Designing a nanobody against ureidoglycolate lyase

The target is ureidoglycolate lyase from Gammaproteobacteria.

Target sequence: MEGENGAVGLSIFHNLLPTLMPFKIEMLERHPLGSQSFVPLARQKILIVVALPLDQQHPHEQQISAFISNGQQSIIYHQGVWHHPLITLEANSDFLVIDRIGEGQNCDIYMLSQPVLVVEPCV

Starting nanobody, numbered sequentially rather than by an antibody scheme: QVQLVESGGALVQPGGSLRLSCAASGFTVSSADIRWYRQAPGKEREWVAGMFRGSGSTSYEDSVKGRFTISRDDARNTVYLQMNSLKPEDTAVYYCNVFLGQFYWGQGTQVTVSS

Backbone model:
């Protein structure tokens, strides 16, 4: 990998519709060149889906975890963490995104060998 | 209503060029990650390229790097895939895709690279 010519970027992530549960996860993504932070703009509830690595190139499909947030915290994915695009439980959810912009490939996509079902968390 | 409509697929000769369009409605392309996938006959759908929200950072699958360029026209709410130096193995139906709480796919546009 060549050196980094990156800068901090700010953008808006928007989800139009709530994700209906149960939901099948079929892919994961990662950003190998920098961390990524999401700051809720209106206390939107979210489901955070991450996976532990199997090796340097692949996530461990049997070690996928889901966490819920009530929208009062910001989230940071460390560099190279496998995750699903942010799942929001409310319509019209907006987040300030803080991540890397610059040269180099900063998104890897992994298609799961079998879908993983995420269920609604207990109250 | 969210819609994605791909267009621009055609029959081209090897070494040729083609530009695909993904016209979006119901959301703003600069606020979402837009991805191109393709599916060749008898094969699984594979990711080709992506453009990320905001600044429009891009990423490409290795076999298309240097030949394909994704771009965005925010005024027309449209994402493009410029495909140069086309090869027979690029023959596929090309789809654009977005996640906005659920995944949305277009109907696809056929690209055929043949003598």
């Amino acid at each position: 990998m060549e050196g980094e010519n990156g800068a901090v970027g700010l953008s808006i992530f928007h989800n139009l519709l709530p994700t209906l549960m149960p939901f099948k996860i079929e892919m994961l993504e990662r950003h190998p060149l920098g961390s990524q932070s999401f700051v809720p703009l209106a206390r939107q509830k979210i489901l955070i889906v991450v996976a532990l690595p199997l090796d340097q190139q692949h996530p461990h499909e049997q070690q996928i975890s889901a966490f819920i947030s009530n929208g009062q915290q910001s989230i940071i994915y460390h560099q190279g963490v496998w995750h699903h695009p942010l799942i929001t439980l409310e319509a019209n959810s907006d987040f300030l995104v803080i991540d890397r912009i610059g040269e180099g490939q900063n998104c890897d996509i992994y298609m799961l060998s079998q879908p993983v079902l995420v269920v609604e968390p207990c109250v | 209503q969210v819609q994605l409509v791909e267009s621009g697929g055609a029959l081209v000769q090897p070494g040729g060029s083609l530009r695909l369009s993904c016209a979006a409605s119901g959301f703003t392309v600069s606020s979402a990650d837009i991805r191109w996938y393709r599916q060749a006959p008898g094969k699984e759908r594979e990711w080709v390229a992506g453009m990320f929200r905001g600044s429009g950072s891009t990423s490409y699958e290795d076999s298309v790097k240097g030949r394909f360029t994704i771009s965005r026209d925010d005024a027309r709410n449209t994402v493009y895939l410029q495909m140069n130096s086309l090869k027979p193995e690029d023959t596929a139906v090309y789809y654009c895709n977005v996640f906005l709480g659920q995944f949305y796919w277009g109907q696809g546009t056929q690209v055929t690279v043949s003598s």

All structures and binding outcomes here are computed predictions, and none was measured in an experiment.

What does S59E do in the binder's CDR2? The serine lies against target Q105 and C107, hydrogen-bonding to Q105 and the C107 backbone. Predicted affinity falls sharply, and the starting design is kept. The model finds no reliable placement for the variant, so it is only an inference that a longer, charged side chain fits poorly here.

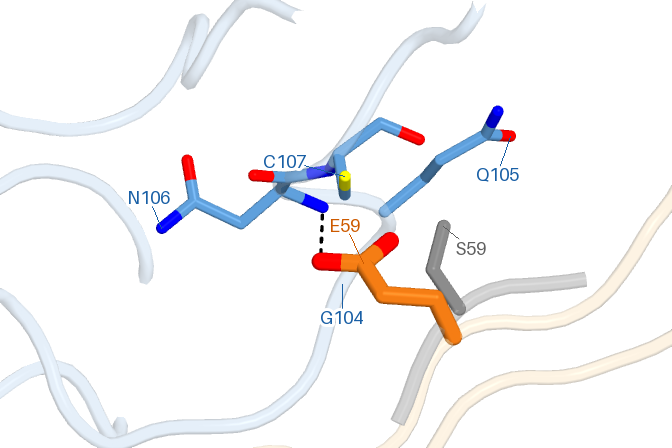
S59E near target G104, Q105, N106 and C107, with the old side chain in gray, the new one in orange and target residues in blue. These views use one predicted model apiece and draw its polar contacts as dashes; only those that persist from model to model count as bonds in the text.

What happens when G54Y adds a ring to CDR2? The glycine only grazes target S11. This swap scores above the start and becomes the best design so far. Y54 rests against S11, and binder R35 gains contact with target I109. The ring probably covers strand surface that glycine leaves open.

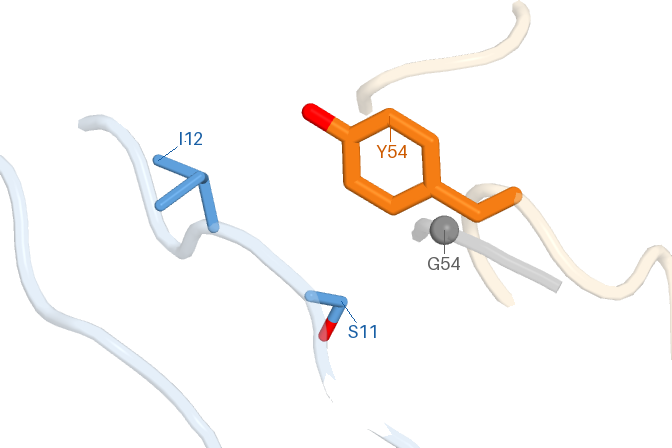
G54Y beside target S11 and I12.

How does S59L fare with Y54 in place? Binder S59 still touches target Q105 and C107 and bonds to the C107 backbone. Predicted binding is much weaker, so serine stays. No dependable complex emerges, but with both glutamate and leucine disfavored, size or the loss of the hydroxyl is a likelier cause than charge alone.

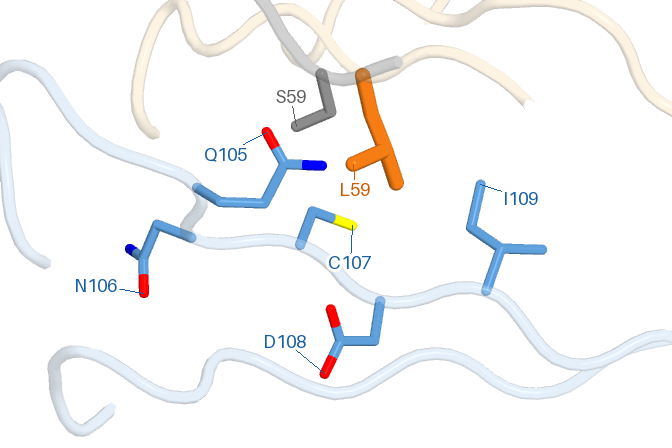
S59L with target Q105, N106, C107, D108 and I109.

What comes of adding a hydroxyl through F52Y? In the best design so far, this CDR2 phenylalanine leans on target H31. Predicted affinity rises greatly, and the swap is carried forward. Y52 hydrogen-bonds to target Q36 and D99 and lies against D99, while binder R53 gains a hydrogen bond to target S11. Tyrosine seems to suit the site because it keeps the ring while reaching polar partners that phenylalanine cannot satisfy.

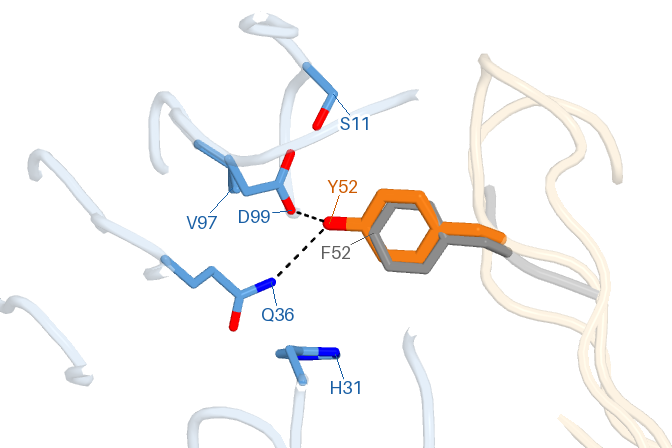
F52Y among target S11, H31, Q36, V97 and D99.

How does CDR3 respond to G101R? The glycine's backbone forms hydrogen bonds with target N15 and T19. By the model, the variant is far less likely to bind, and it is set aside. Its position on the target is uncertain. Arginine may crowd this close approach or disturb a backbone shape that glycine adopts easily.

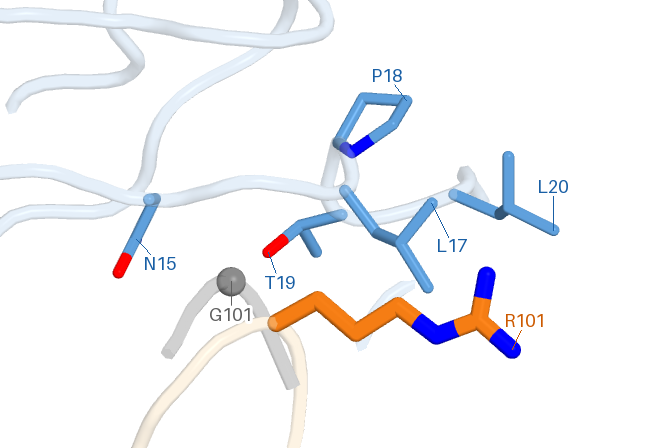
G101R near target N15, L17, P18, T19 and L20.

What if Y54T replaces the CDR2 ring with a small, branched side chain? At this step Y54 touches both S11 and I12 of the target. The swap scores far below the best design so far, so tyrosine remains. T54 reaches only S11. Binder R53 loses its bond to that serine, and binder D33 sits near the like-charged target E29. Reduced coverage of the strand and these shifts appear to outweigh contacts gained by binder Y52 and S59.

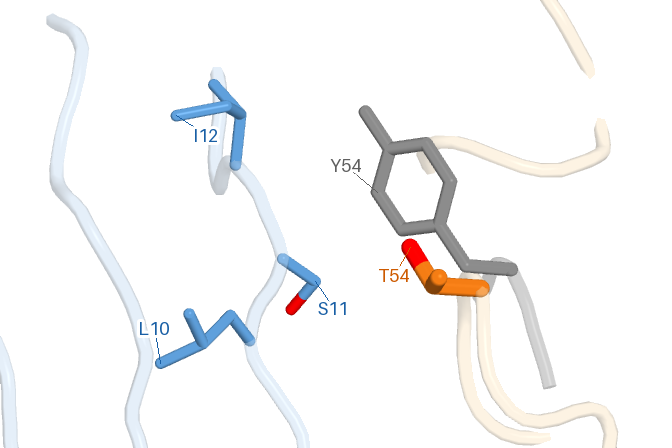
Y54T alongside target L10, S11 and I12.

What follows from removing a CDR3 side chain with L100G? The leucine pairs backbone to backbone with target L16 and L17. Predicted affinity is much lower, and the swap is dropped. G100 loses that pairing and merely brushes target N15 and L17. CDR2 also sheds contacts, although binder F99 gains some. Glycine may leave the loop too flexible to hold its hydrogen bonds.

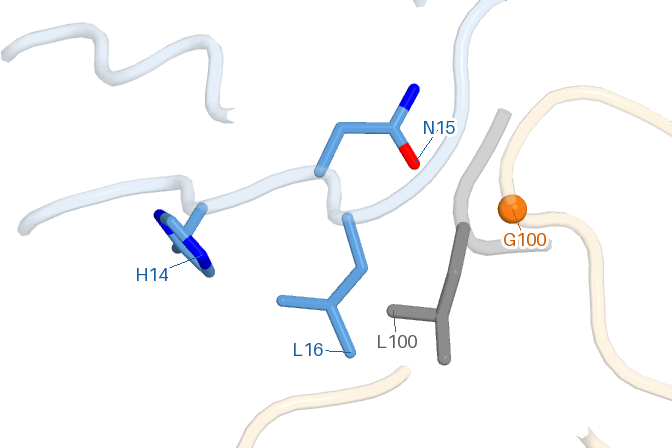
L100G with target H14, N15 and L16.

And what about the isomer, L100I? The starting point is again leucine's backbone pairing with target L16 and L17. Predicted binding is far weaker, so leucine is retained. I100 only skims target N15, L16 and L17, and binder Q102 loses contact with L17. Hydrophobicity alone seems insufficient, and branching next to the backbone may distort the pairing.

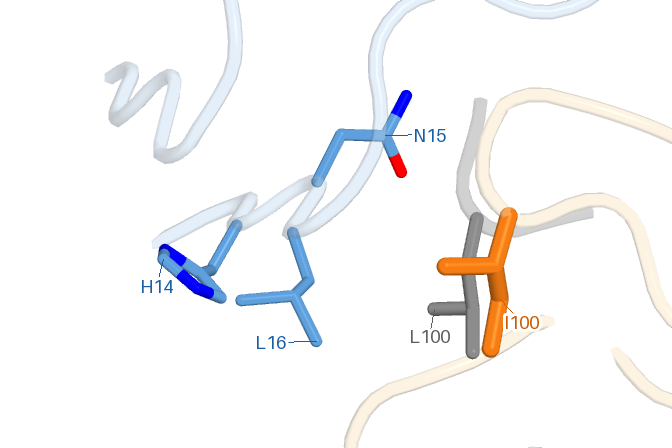
L100I with target H14, N15 and L16.

What does F99Y change in CDR3? The phenylalanine sits against target H84 and P85. Predicted affinity is higher, making this the best design so far. Y99 keeps both contacts, adds target F13, and hydrogen-bonds to target T19 and the L86 backbone. Binder Q102 also gains a bond to the backbone of target P18. The hydroxyl probably anchors the ring between the two target loops.

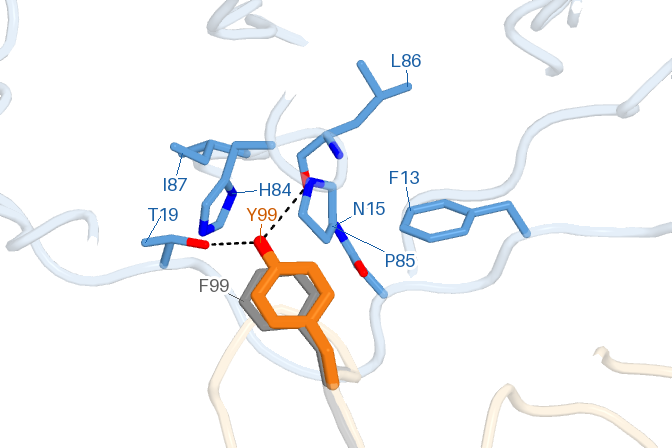
F99Y amid target F13, N15, T19, H84, P85, L86 and I87.

Where does the small addition in G101S lead? With Y99 present, the glycine's backbone still bonds to target N15 and T19. Predicted affinity falls steeply, and glycine stays. The model cannot settle on a bound arrangement. Since serine is small, the position may have almost no spare room, or may need glycine's backbone angles.

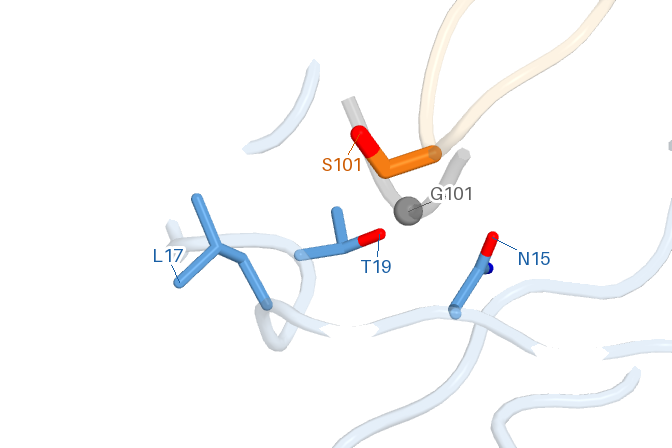
G101S near target N15, L17 and T19.

What is the effect of F103N? This CDR3 ring nestles against target F23, M27 and H84. The variant scores far below the best design so far and is discarded. N103 makes only faint contact with F23, and binder R53 loses its bond to target S11. A short polar amide is probably a poor match for this largely hydrophobic patch.

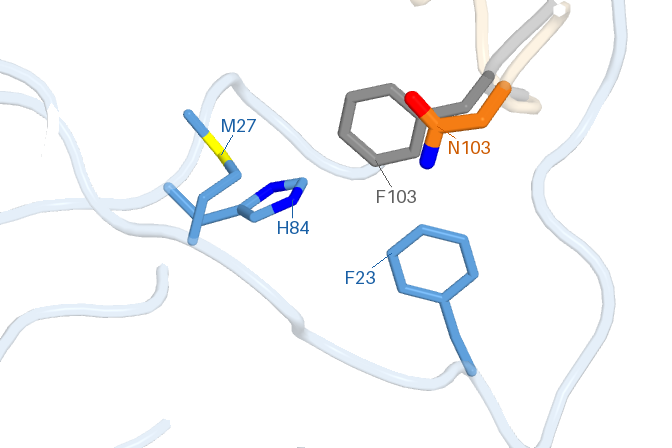
F103N facing target F23, M27 and H84.

How does G101R behave in the design that carries Y99? The swap replaces the glycine whose backbone bonds to target N15 and T19. Predicted binding is again much weaker, and the design stays unchanged. There is no trustworthy structure to inspect, but the nearby tyrosine apparently does not help accommodate arginine.

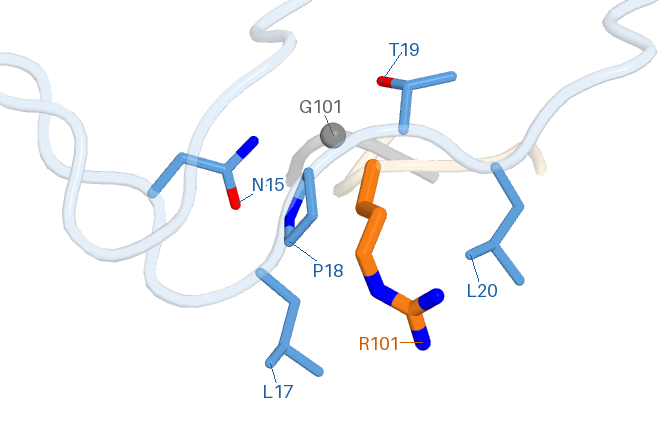
G101R shown with target N15, L17, P18, T19 and L20.

What happens when L100A trims the side chain to a methyl group? Before the swap, this CDR3 backbone pairs with target L16 and L17. The model rates the variant far less likely to bind, so leucine stays. A100 only grazes target N15, L16 and L17. Binder Y52 loses its hold on target D99, though binder R53 and Y54 find new bonds to the target backbone. Leucine's particular shape may seat the loop, with effects that reach CDR2.

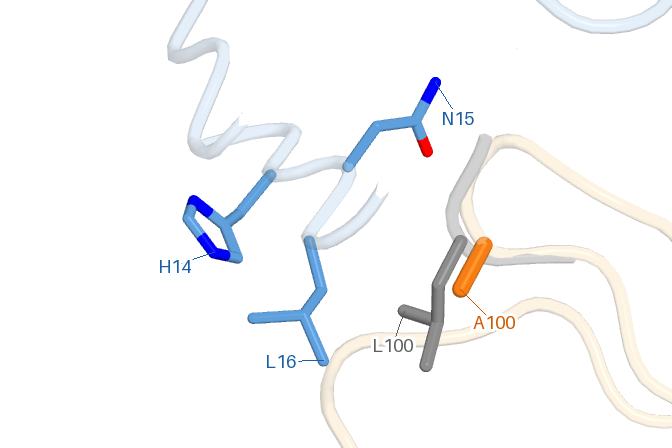
L100A beside target H14, N15 and L16.

How does threonine compare in F103T? The original ring spans target F23, M27 and H84. Predicted affinity is lower, and phenylalanine is kept. T103 scarcely reaches F23, while binder S59 regains its bond to the backbone of target C107. The setback is smaller than with asparagine, but both plausibly stem from uncovering the same patch.

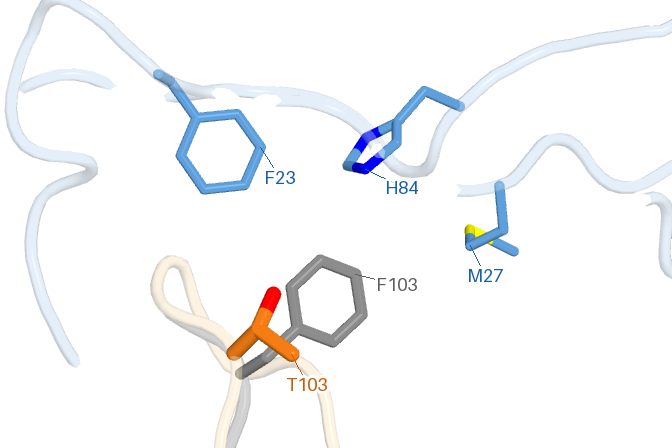
F103T facing target F23, M27 and H84.

What does a negative charge do in S55D? This CDR2 serine rests on target I101. The swap scores far below the best design so far and is not adopted. D55 still touches I101, but binder R53 and Y54 lose their contacts with target I12, and binder S59 parts from target C107. A carboxylate beside a hydrophobic residue may be costly enough to shift the loop.

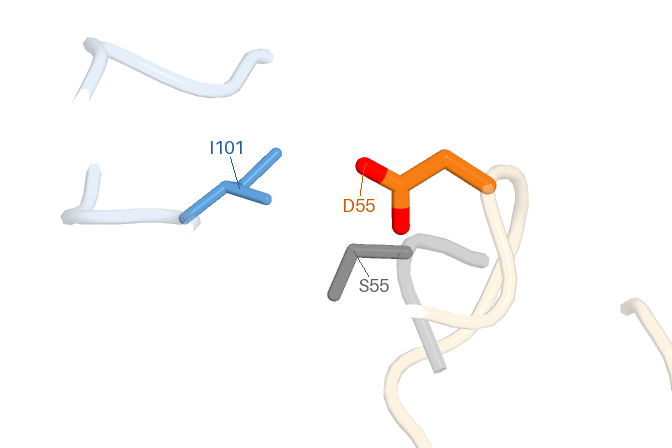
S55D next to target I101.

What does a hydrophobic side chain bring in G101L? The glycine engages target N15 and T19 through its backbone. Predicted affinity is far lower, so glycine remains. As with arginine and serine, no reliable complex is predicted. The shared result suggests that the trouble lies in having a side chain here, whatever its chemistry.

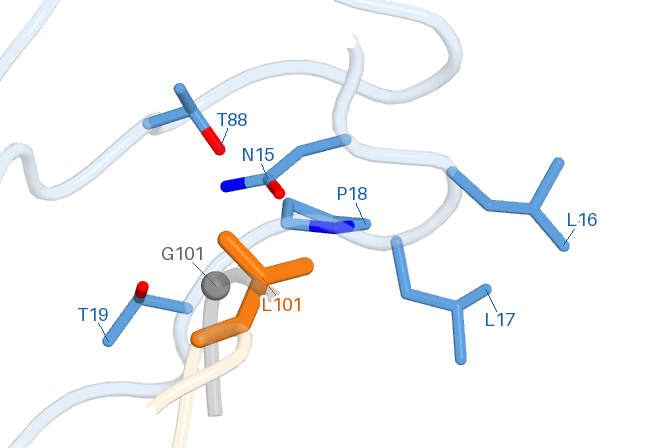
G101L among target N15, L16, L17, P18, T19 and T88.

Which design comes out best overall? It combines F52Y/G54Y/F99Y, has a confidently modelled interface, and is predicted to bind much more strongly than the start.

Final sequence: QVQLVESGGALVQPGGSLRLSCAASGFTVSSADIRWYRQAPGKEREWVAGMYRYSGSTSYEDSVKGRFTISRDDARNTVYLQMNSLKPEDTAVYYCNVYLGQFYWGQGTQVTVSS

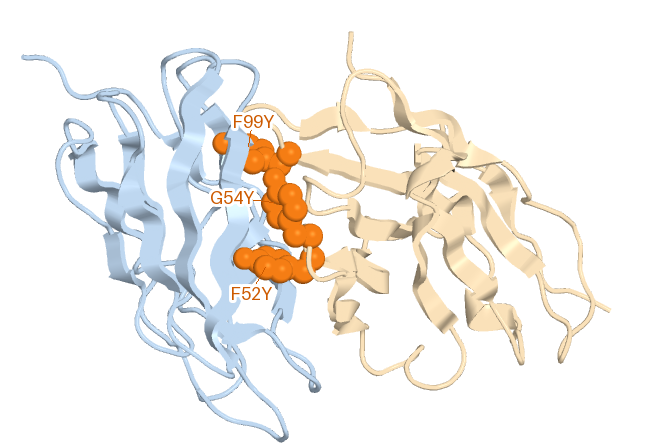
The whole final complex, with the target in pale blue, the binder in pale orange and the side chains from F52Y/G54Y/F99Y as orange spheres.

What does this target want from a binder? The predictions favor tyrosine at binder positions 52 and 99, where a ring can both pack and hydrogen-bond: Y52 to target Q36 and D99, and Y99 to target T19 and the L86 backbone. They also favor large rings where surface needs covering, with binder Y54 over target S11 and I12, and binder F103 over target F23, M27 and H84. Binder R35 forms a salt bridge with target E29, and framework Y37 and W47 touch target M111 and I109, although no step tests these positions.

Elsewhere the predictions favor keeping the existing fit: leucine at binder 100 and glycine at 101 for backbone bonding to the target stretch from N15 to T19, and small, neutral serines at 55 and 59. They argue against adding a side chain at 101, shortening or rebranching 100, small polar residues at 54 or 103, aspartate at 55, and longer side chains at 59.